Designing a nanobody against a chorismate mutase domain-containing protein

How does a binder grip a surface that is both charged and greasy? On this chorismate mutase domain-containing protein, a helix places lysines and an arginine among isoleucines and a leucine. The charged tips need water or polar partners, while the hydrocarbon beside them favors burial.

Target sequence: MRLDEIQSKTPVSDITKDIAFDKSLYQKVIKIINKRIKLGDLGAGAAKRSVIKRWKTGDRIAQGYNADLSKINLSISDVLK

Starting nanobody: QVQLVESGGGLAQAGGSLRLSCAASGRLSDDALIAWFRQPPGKEREFVAAGDWEFRLTYYADSVKGRFTISRDNAKNTVYLQMNSLKPEDTAVYYCAAFEDDGDSDNYRFLYWGQGTQVTVSS

Co-folded model of the target and the binder:
């Protein structure tokens, strides 16, 4: 069962331009993805690997993380709530 | 230790409704993920619905979307599954489970499961 077919999508690109992507936000991104993995979302593992790679290589640009989340029908705005 | 207790199962007619409850007898973290699973007769356990009140998200299996609603009563530490427009295919033992993220680990800590409550839907 894919969870991404249940959630409505929101436009993502404009919200990320003003976000300071720090370790606290990174940790929340990892947390929301881990919950998706636990629920059996097939794409969440790949999203997690991409997010970890961005962080380890010093990428602090929110748009990339938002793109990874969008592949599993999530967004940075879901994490910021 | 947290114990989860399901209740509210029983016999329903097709098209009818039931409301399941999952009461926690201990402290769950504020960021816990609470989920309902079901096991139909002779089949593997399958995901039904989940609530993530930390991020204000709900998730539903396609087979129940639009018919089932997950909610929480913070005062009672209880999660509900409202099941409307029931079908014979919804017949199963329903389990609630709680998942907690243990921080920076790649492994979630194993969480708690209830004993299950039987739902039987006749045509």

Residues are numbered sequentially along each chain, not by an antibody scheme. Every structure and outcome here comes from computer prediction, with nothing measured in an assay. Each design makes two replacements in the running best, which is initially the starting nanobody.

1. Problem: What would you expect p.Ala50Tyr and p.Asp101Trp to do to binding? Solution: They are predicted to weaken it greatly. In the starting binder, Ala50 of CDR2 rests against target Leu39, and Asp101 of CDR3 against target Lys31. The variant cannot be placed reliably, so its contacts are unknown. Two large rings may crowd the interface, and an acid beside a lysine is also lost. The starting design stays.

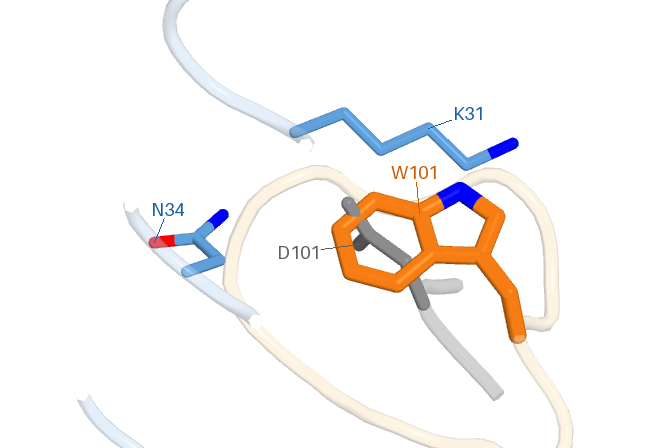
Close-up of p.Asp101Trp near target Lys31 and Asn34, with the old side chain gray, the new one orange and target residues blue. Dashes in these pictures mark polar contacts in a single prediction; the discussion ignores those that don't recur across predictions.

2. Problem: After p.Glu54Val and p.Phe55Leu, does binding go down? Solution: Yes, predicted binding falls steeply. In CDR2, Glu54 forms salt bridges with target Lys31 and Lys35, while Phe55 lies against target Lys28, Ile32 and Val79. No dependable complex emerges for the variant. Valine cannot pair with a charge and leucine offers less surface than an aromatic ring, so either could be responsible. Neither is kept.

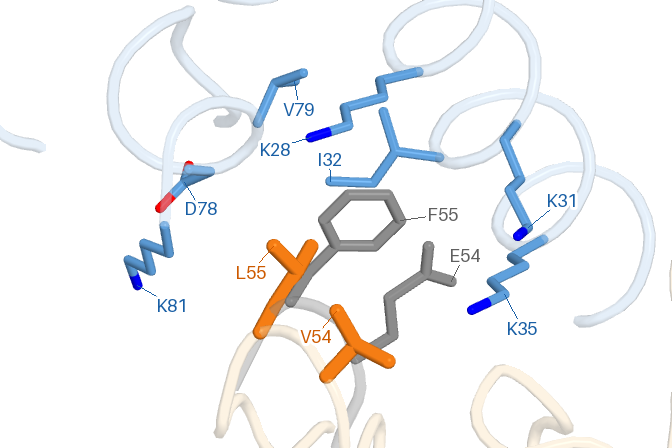
The p.Phe55Leu and p.Glu54Val variant laid onto the earlier pose, near target Lys28, Lys31, Ile32, Lys35 and Val79.

3. Problem: How would you characterise the effect of p.Ser105Pro and p.Arg109Lys, both in CDR3? Solution: It is strongly favorable, with much better predicted binding. Ser105 only grazes target Asn34, whereas Pro105 settles against target Ile52. Arg109 has no lasting partner, whereas Lys109 meets target Asn34, albeit near the like charge of target Lys48. The binder shifts: its Phe99 and Asp101 reach target Asn34 and its Phe55 reaches target Lys31, while its Phe47, Thr58 and Tyr108 let go of target Leu3, Gln7 and Asn34, respectively. Proline may stiffen the loop and bury hydrocarbon, but the replacements share the credit. This becomes the running best.

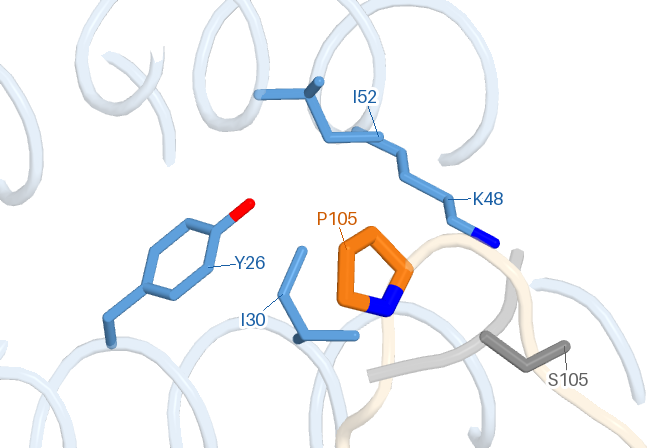
The p.Ser105Pro replacement, with the old binder laid onto the new pose, near target Tyr26, Ile30, Lys48 and Ile52.

4. Problem: Should p.Asp31Glu and p.Tyr59Trp go forward into affinity maturation? Solution: No, they are predicted to undermine binding severely. Asp31 of CDR1 makes a salt bridge with target Lys31 and a backbone hydrogen bond with target Lys35. Tyr59 of CDR2 leans on target Arg36 and Leu39. The variant's position is uncertain. Both replacements preserve chemical class but add size, which may spoil a close fit.

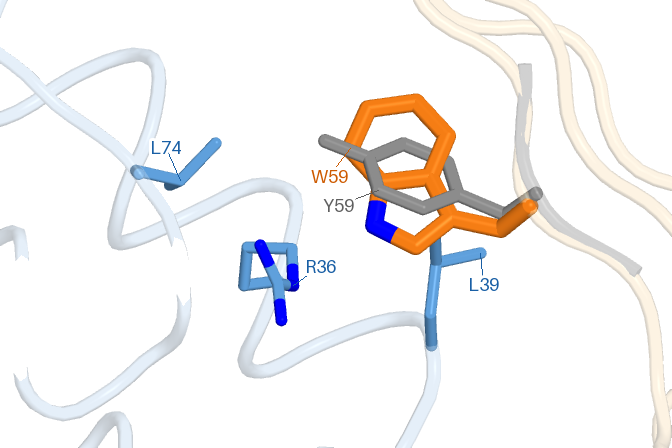
The p.Tyr59Trp variant laid onto the earlier pose, near target Arg36, Leu39 and Leu74.

5. Problem: What, if anything, would p.Pro105Ser and p.Lys109Glu do to binding? Solution: They probably weaken it a great deal, by prediction. Ser105 gives up proline's contact with target Ile52, and Glu109 gives up lysine's with target Asn34. Binder Phe99 also leaves target Asn34, although binder Tyr108 finds target Lys38. An acid at 109 removes the like-charge pairing with target Lys48 but finds no steady partner, so the loop seems to lose its hold for little return. Pro105 and Lys109 stay.

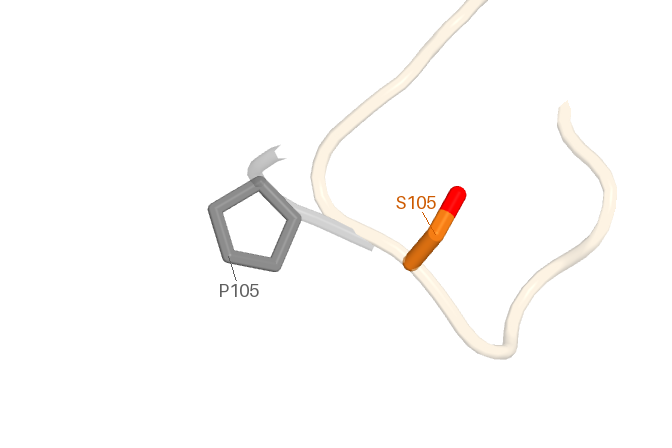
The p.Pro105Ser replacement, with the old binder laid onto the new pose and no target residue close enough to draw.

6. Problem: Does binding decline after p.Arg56Glu and p.Asp101Lys? Solution: Yes, a large decline is predicted. Arg56 of CDR2 lies along target Lys81, and Asp101 touches and hydrogen-bonds to target Asn34. The charge reversals leave no trustworthy binding arrangement. Lys101 would bring positive charge to a lysine-rich helix, a plausible penalty, though Glu56 may contribute. Both are dropped.

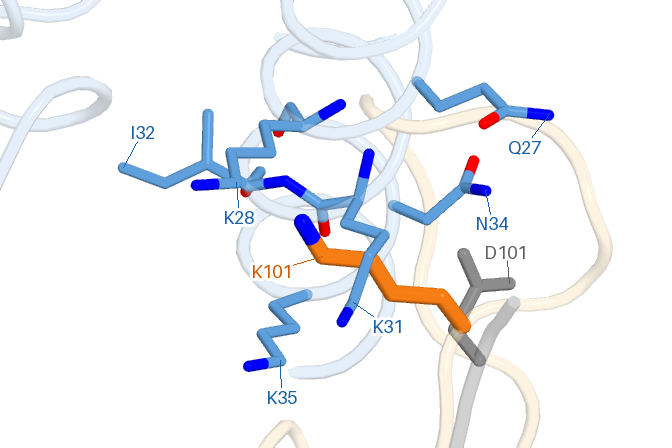
The p.Asp101Lys variant laid onto the earlier pose, near target Lys31, Asn34 and Lys35.

7. Problem: What is the effect of p.Gly103Asn and p.Asn107Ser in CDR3? Solution: It is unfavorable, as predicted binding suffers. Gly103 skims target Gln27, Ile30 and Lys31, while Asn103 holds nothing steadily. Ser107, unlike the unengaged asparagine, hydrogen-bonds to target Lys38, and binder Tyr108 meets target Ile37. But the binder moves, taking its Phe99 off target Asn34 and Lys35 and breaking its Asp101 hydrogen bond to target Asn34. The new bonds apparently do not repay those losses, and the running best stands.

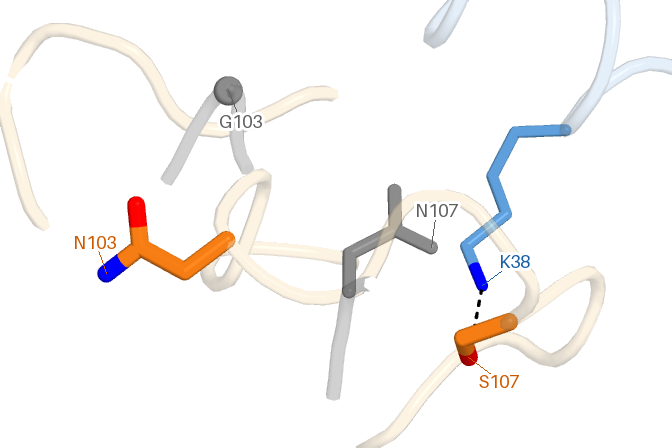
The p.Asn107Ser and p.Gly103Asn replacements, with the old binder laid onto the new pose, near target Lys38.

8. Problem: Do p.Phe99Tyr and p.Lys109Glu belong in the next round? Solution: No, this pair is predicted to reduce binding. Phe99 in CDR3 spans target Asn34, Lys35 and Lys38, but Tyr99 here keeps only Lys38. Glu109 trades lysine's contact with target Asn34 for a faint brush with target Lys38. Once more an acid at 109 forms no salt bridge, though this design cannot tell us which replacement loosens the grip.

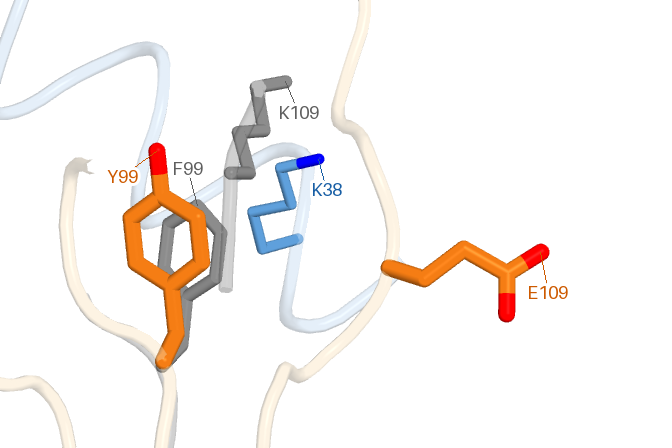
The p.Phe99Tyr and p.Lys109Glu replacements, with the old binder laid onto the new pose, near target Lys38.

9. Problem: What would you expect from p.Asp52Glu and p.Phe55Ala? Solution: Predicted binding is far weaker. Asp52 of CDR2 forms a salt bridge with target Lys35, and Phe55 covers target Lys28, Lys31, Ile32 and Val79. The variant finds no convincing fit. Alanine would leave that hydrocarbon patch largely uncovered, and the longer acid may add strain. Neither is carried forward.

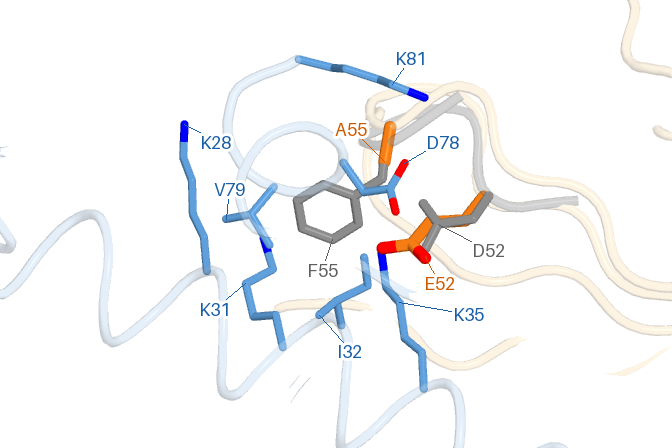
The p.Phe55Ala and p.Asp52Glu variant laid onto the earlier pose, near target Lys28, Lys31, Ile32, Lys35 and Val79.

10. Problem: With p.Phe55Tyr and p.Tyr59Phe, does binding go down? Solution: Yes, and the predicted drop is large. One hydroxyl is added to the ring facing target Ile32 and Val79, and another is removed from the ring facing target Arg36 and Leu39. The resulting complex is too uncertain to read. Burying a hydroxyl at 55 could be costly, but the earlier contacts do not explain so large an effect. The running best is unchanged.

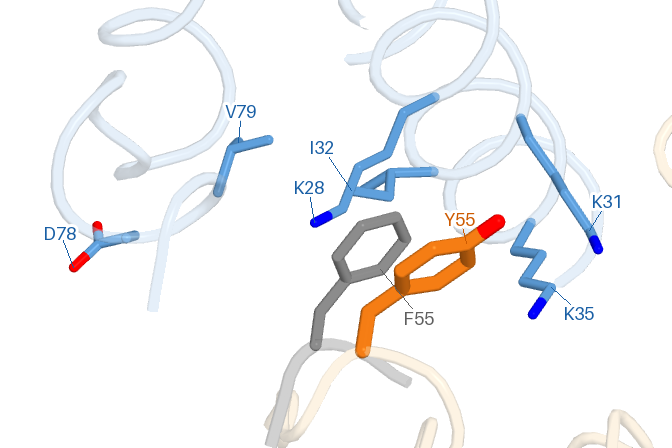
Close-up of p.Phe55Tyr near target Lys28, Lys31, Ile32 and Val79.

11. Problem: How would you describe the effect of p.Glu54Ile and p.Pro105Phe? Solution: It is very unfavorable for predicted binding, and the variant has no reliable placement. Isoleucine cannot reproduce the salt bridges from Glu54 to target Lys31 and Lys35. Phenylalanine is hydrophobic, but it lacks proline's backbone constraint and may be too large beside target Ile52. Both are set aside.

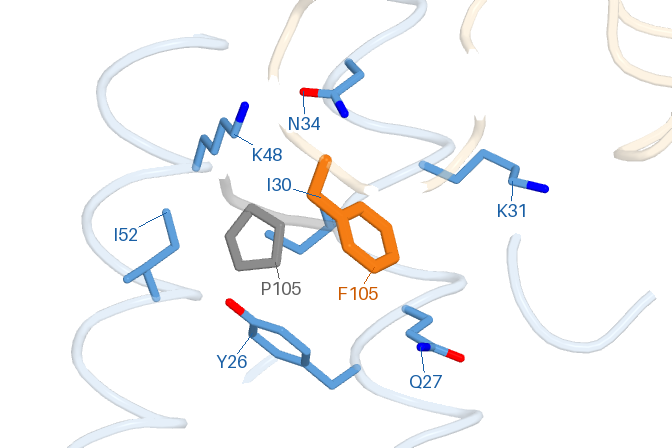
Close-up of p.Pro105Phe near target Tyr26, Ile30, Lys48 and Ile52.

12. Problem: Should p.Phe99Lys and p.Gly103Tyr be taken forward? Solution: No, they are expected to damage binding badly. Phe99 lies across target Asn34, Lys35 and Lys38, and Gly103 passes lightly over target Gln27, Ile30 and Lys31. The variant's contacts cannot be established. Lys99 would face like charges, and a ring at 103 may not fit where the loop runs close to the helix.

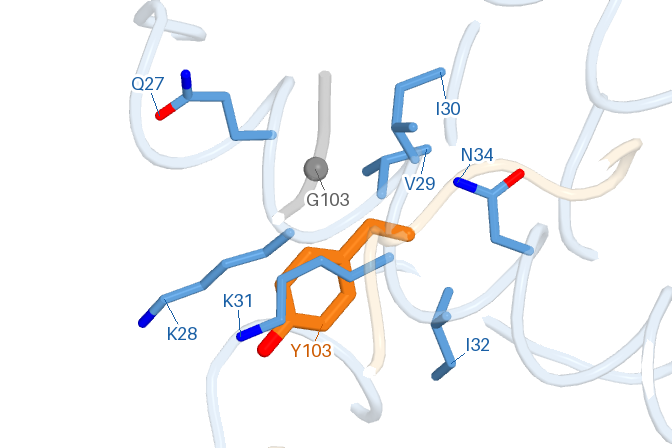
The p.Gly103Tyr variant laid onto the earlier pose, near target Gln27, Ile30, Lys31 and Asn34.

13. Problem: What might p.Asp52Glu and p.Asp104Trp do to binding? Solution: They are predicted to weaken it sharply. Glu52 preserves the salt bridge to target Lys35. In CDR3, Trp104 rests on target Tyr26, where Asp104 only brushes target Ile30. Binder Phe99 loses target Lys35, while binder Lys109 moves clear of target Lys48. These contacts hardly explain the size of the fall, although losing an acid near a positive surface may matter. Both aspartates stay.

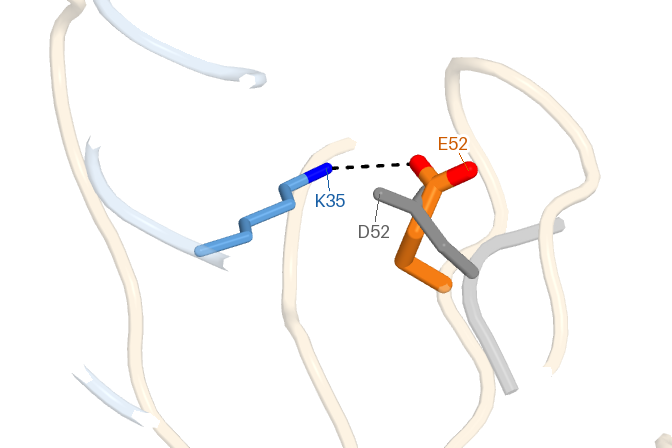
Close-up of p.Asp52Glu beside target Lys35.

14. Problem: Is binding lower after p.Asp52Thr and p.Gly103Leu? Solution: Yes, the prediction is much lower, with no well-defined complex. Threonine lacks the charge that pairs Asp52 with target Lys35. Leucine adds bulk near target Gln27, Ile30 and Lys31, and restricts the backbone more than glycine does. Either could be the cause, and neither is retained.

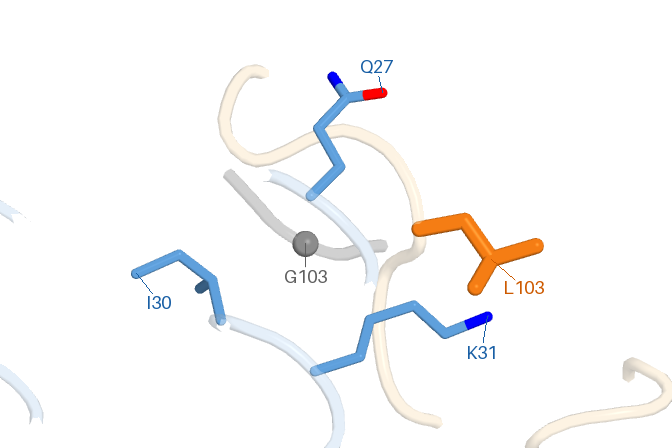
The p.Gly103Leu variant laid onto the earlier pose, near target Gln27, Ile30 and Lys31.

15. Problem: How do p.Phe55His and p.Asp104Glu affect binding? Solution: Very unfavorably, according to the prediction, and the binder's position becomes unclear. Histidine puts a smaller, more polar ring where Phe55 covers target Ile32 and Val79. Glutamate lengthens an acid that scarcely reaches target Ile30. The ring looks the likelier cause, since every design altering Phe55 so far fares poorly, but none alters it alone. The running best holds.

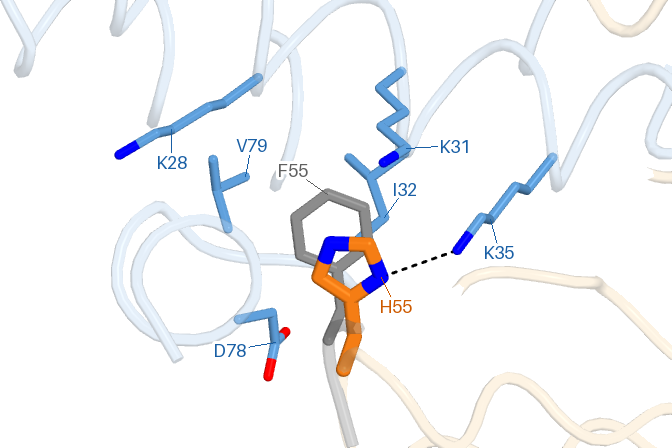
Close-up of p.Phe55His near target Lys28, Lys31, Ile32 and Val79.

16. Problem: Should p.Glu54Trp and p.Phe99Trp enter affinity maturation? Solution: No, they are predicted to erode binding heavily, and no credible complex results. Tryptophan at 54 removes the acid serving target Lys31 and Lys35, as valine and isoleucine do. At 99 it stays aromatic but may be too broad for the space along target Asn34, Lys35 and Lys38.

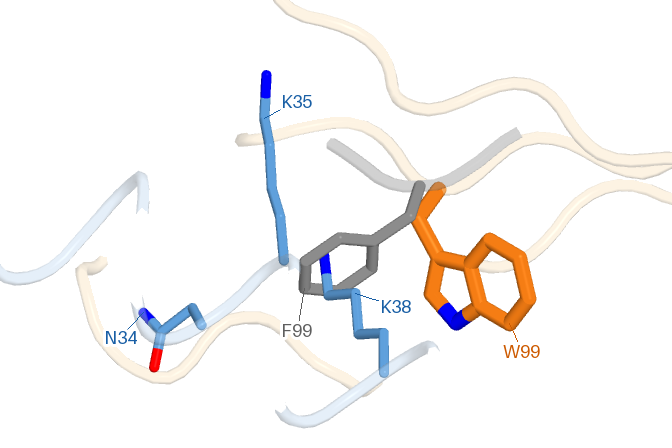
Close-up of p.Phe99Trp near target Asn34, Lys35 and Lys38.

17. Problem: What would you expect p.Phe99Tyr and p.Phe110Pro to do? Solution: They are predicted to strengthen binding. Tyr99 keeps phenylalanine's contacts with target Asn34, Lys35 and Lys38. In CDR3, Pro110 lightly touches target Lys38, where Phe110 has no regular partner. Backbone hydrogen bonds now join binder Pro105 to target Lys48 and binder Lys109 to target Lys38. Binder Leu111 also meets target Lys38, and the like-charge pairing with target Lys48 disappears. Proline may reshape the loop, but neither replacement is tested alone. Comparison with design 8 suggests that the fate of Tyr99 depends on its companions. This becomes the running best.

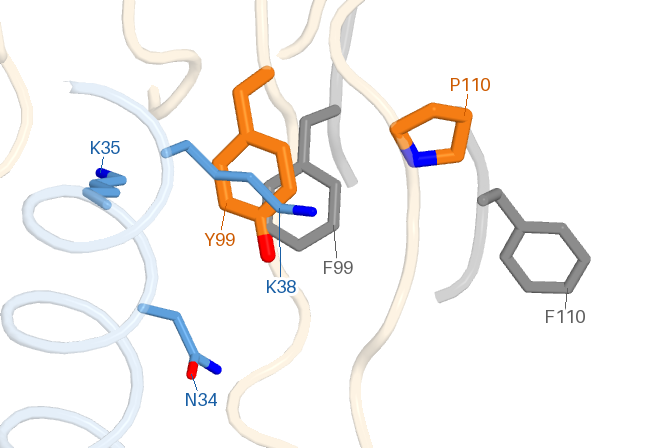
Close-up of p.Phe99Tyr and p.Phe110Pro near target Asn34, Lys35 and Lys38.

Design 17 is the best overall, carrying p.Phe99Tyr, p.Ser105Pro, p.Arg109Lys and p.Phe110Pro, all in CDR3. Its interface is modelled with confidence, and its predicted binding is far better than that of the starting nanobody.

Final nanobody: QVQLVESGGGLAQAGGSLRLSCAASGRLSDDALIAWFRQPPGKEREFVAAGDWEFRLTYYADSVKGRFTISRDNAKNTVYLQMNSLKPEDTAVYYCAAYEDDGDPDNYKPLYWGQGTQVTVSS

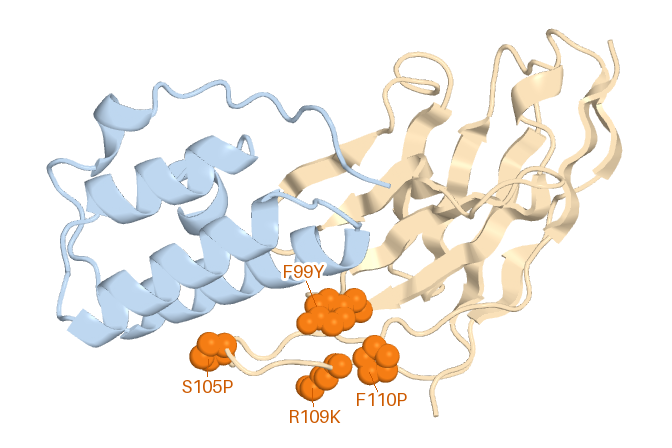
The whole final complex, with the target pale blue, the binder pale orange and side chains that differ from the start as orange spheres.

What, then, does this target want? Because replacements come in pairs, the lessons for single positions are inferences. The predictions favor acids at binder 31, 52 and 54 to meet target Lys31 and Lys35, with Asp101 hydrogen-bonding to target Asn34. They favor binder Phe55 over target Ile32 and Val79, and binder Leu33, Phe37, Phe47, Ala50 and Tyr59 around target Leu39. In CDR3, they favor phenylalanine or tyrosine at 99, glycine at 103, lysine at 109 and prolines at 105 and 110, in a loop that reaches target Ile30, Lys38, Lys48 and Ile52.

They disfavor stripping out the acids, placing lysine at 99 or 101, altering Phe55 and adding bulk where the fit looks close. An acid at 109 brings no predicted benefit despite the nearby lysines, and a new contact appears to be worth little if it displaces the binder's hold on target Asn34 and Lys35.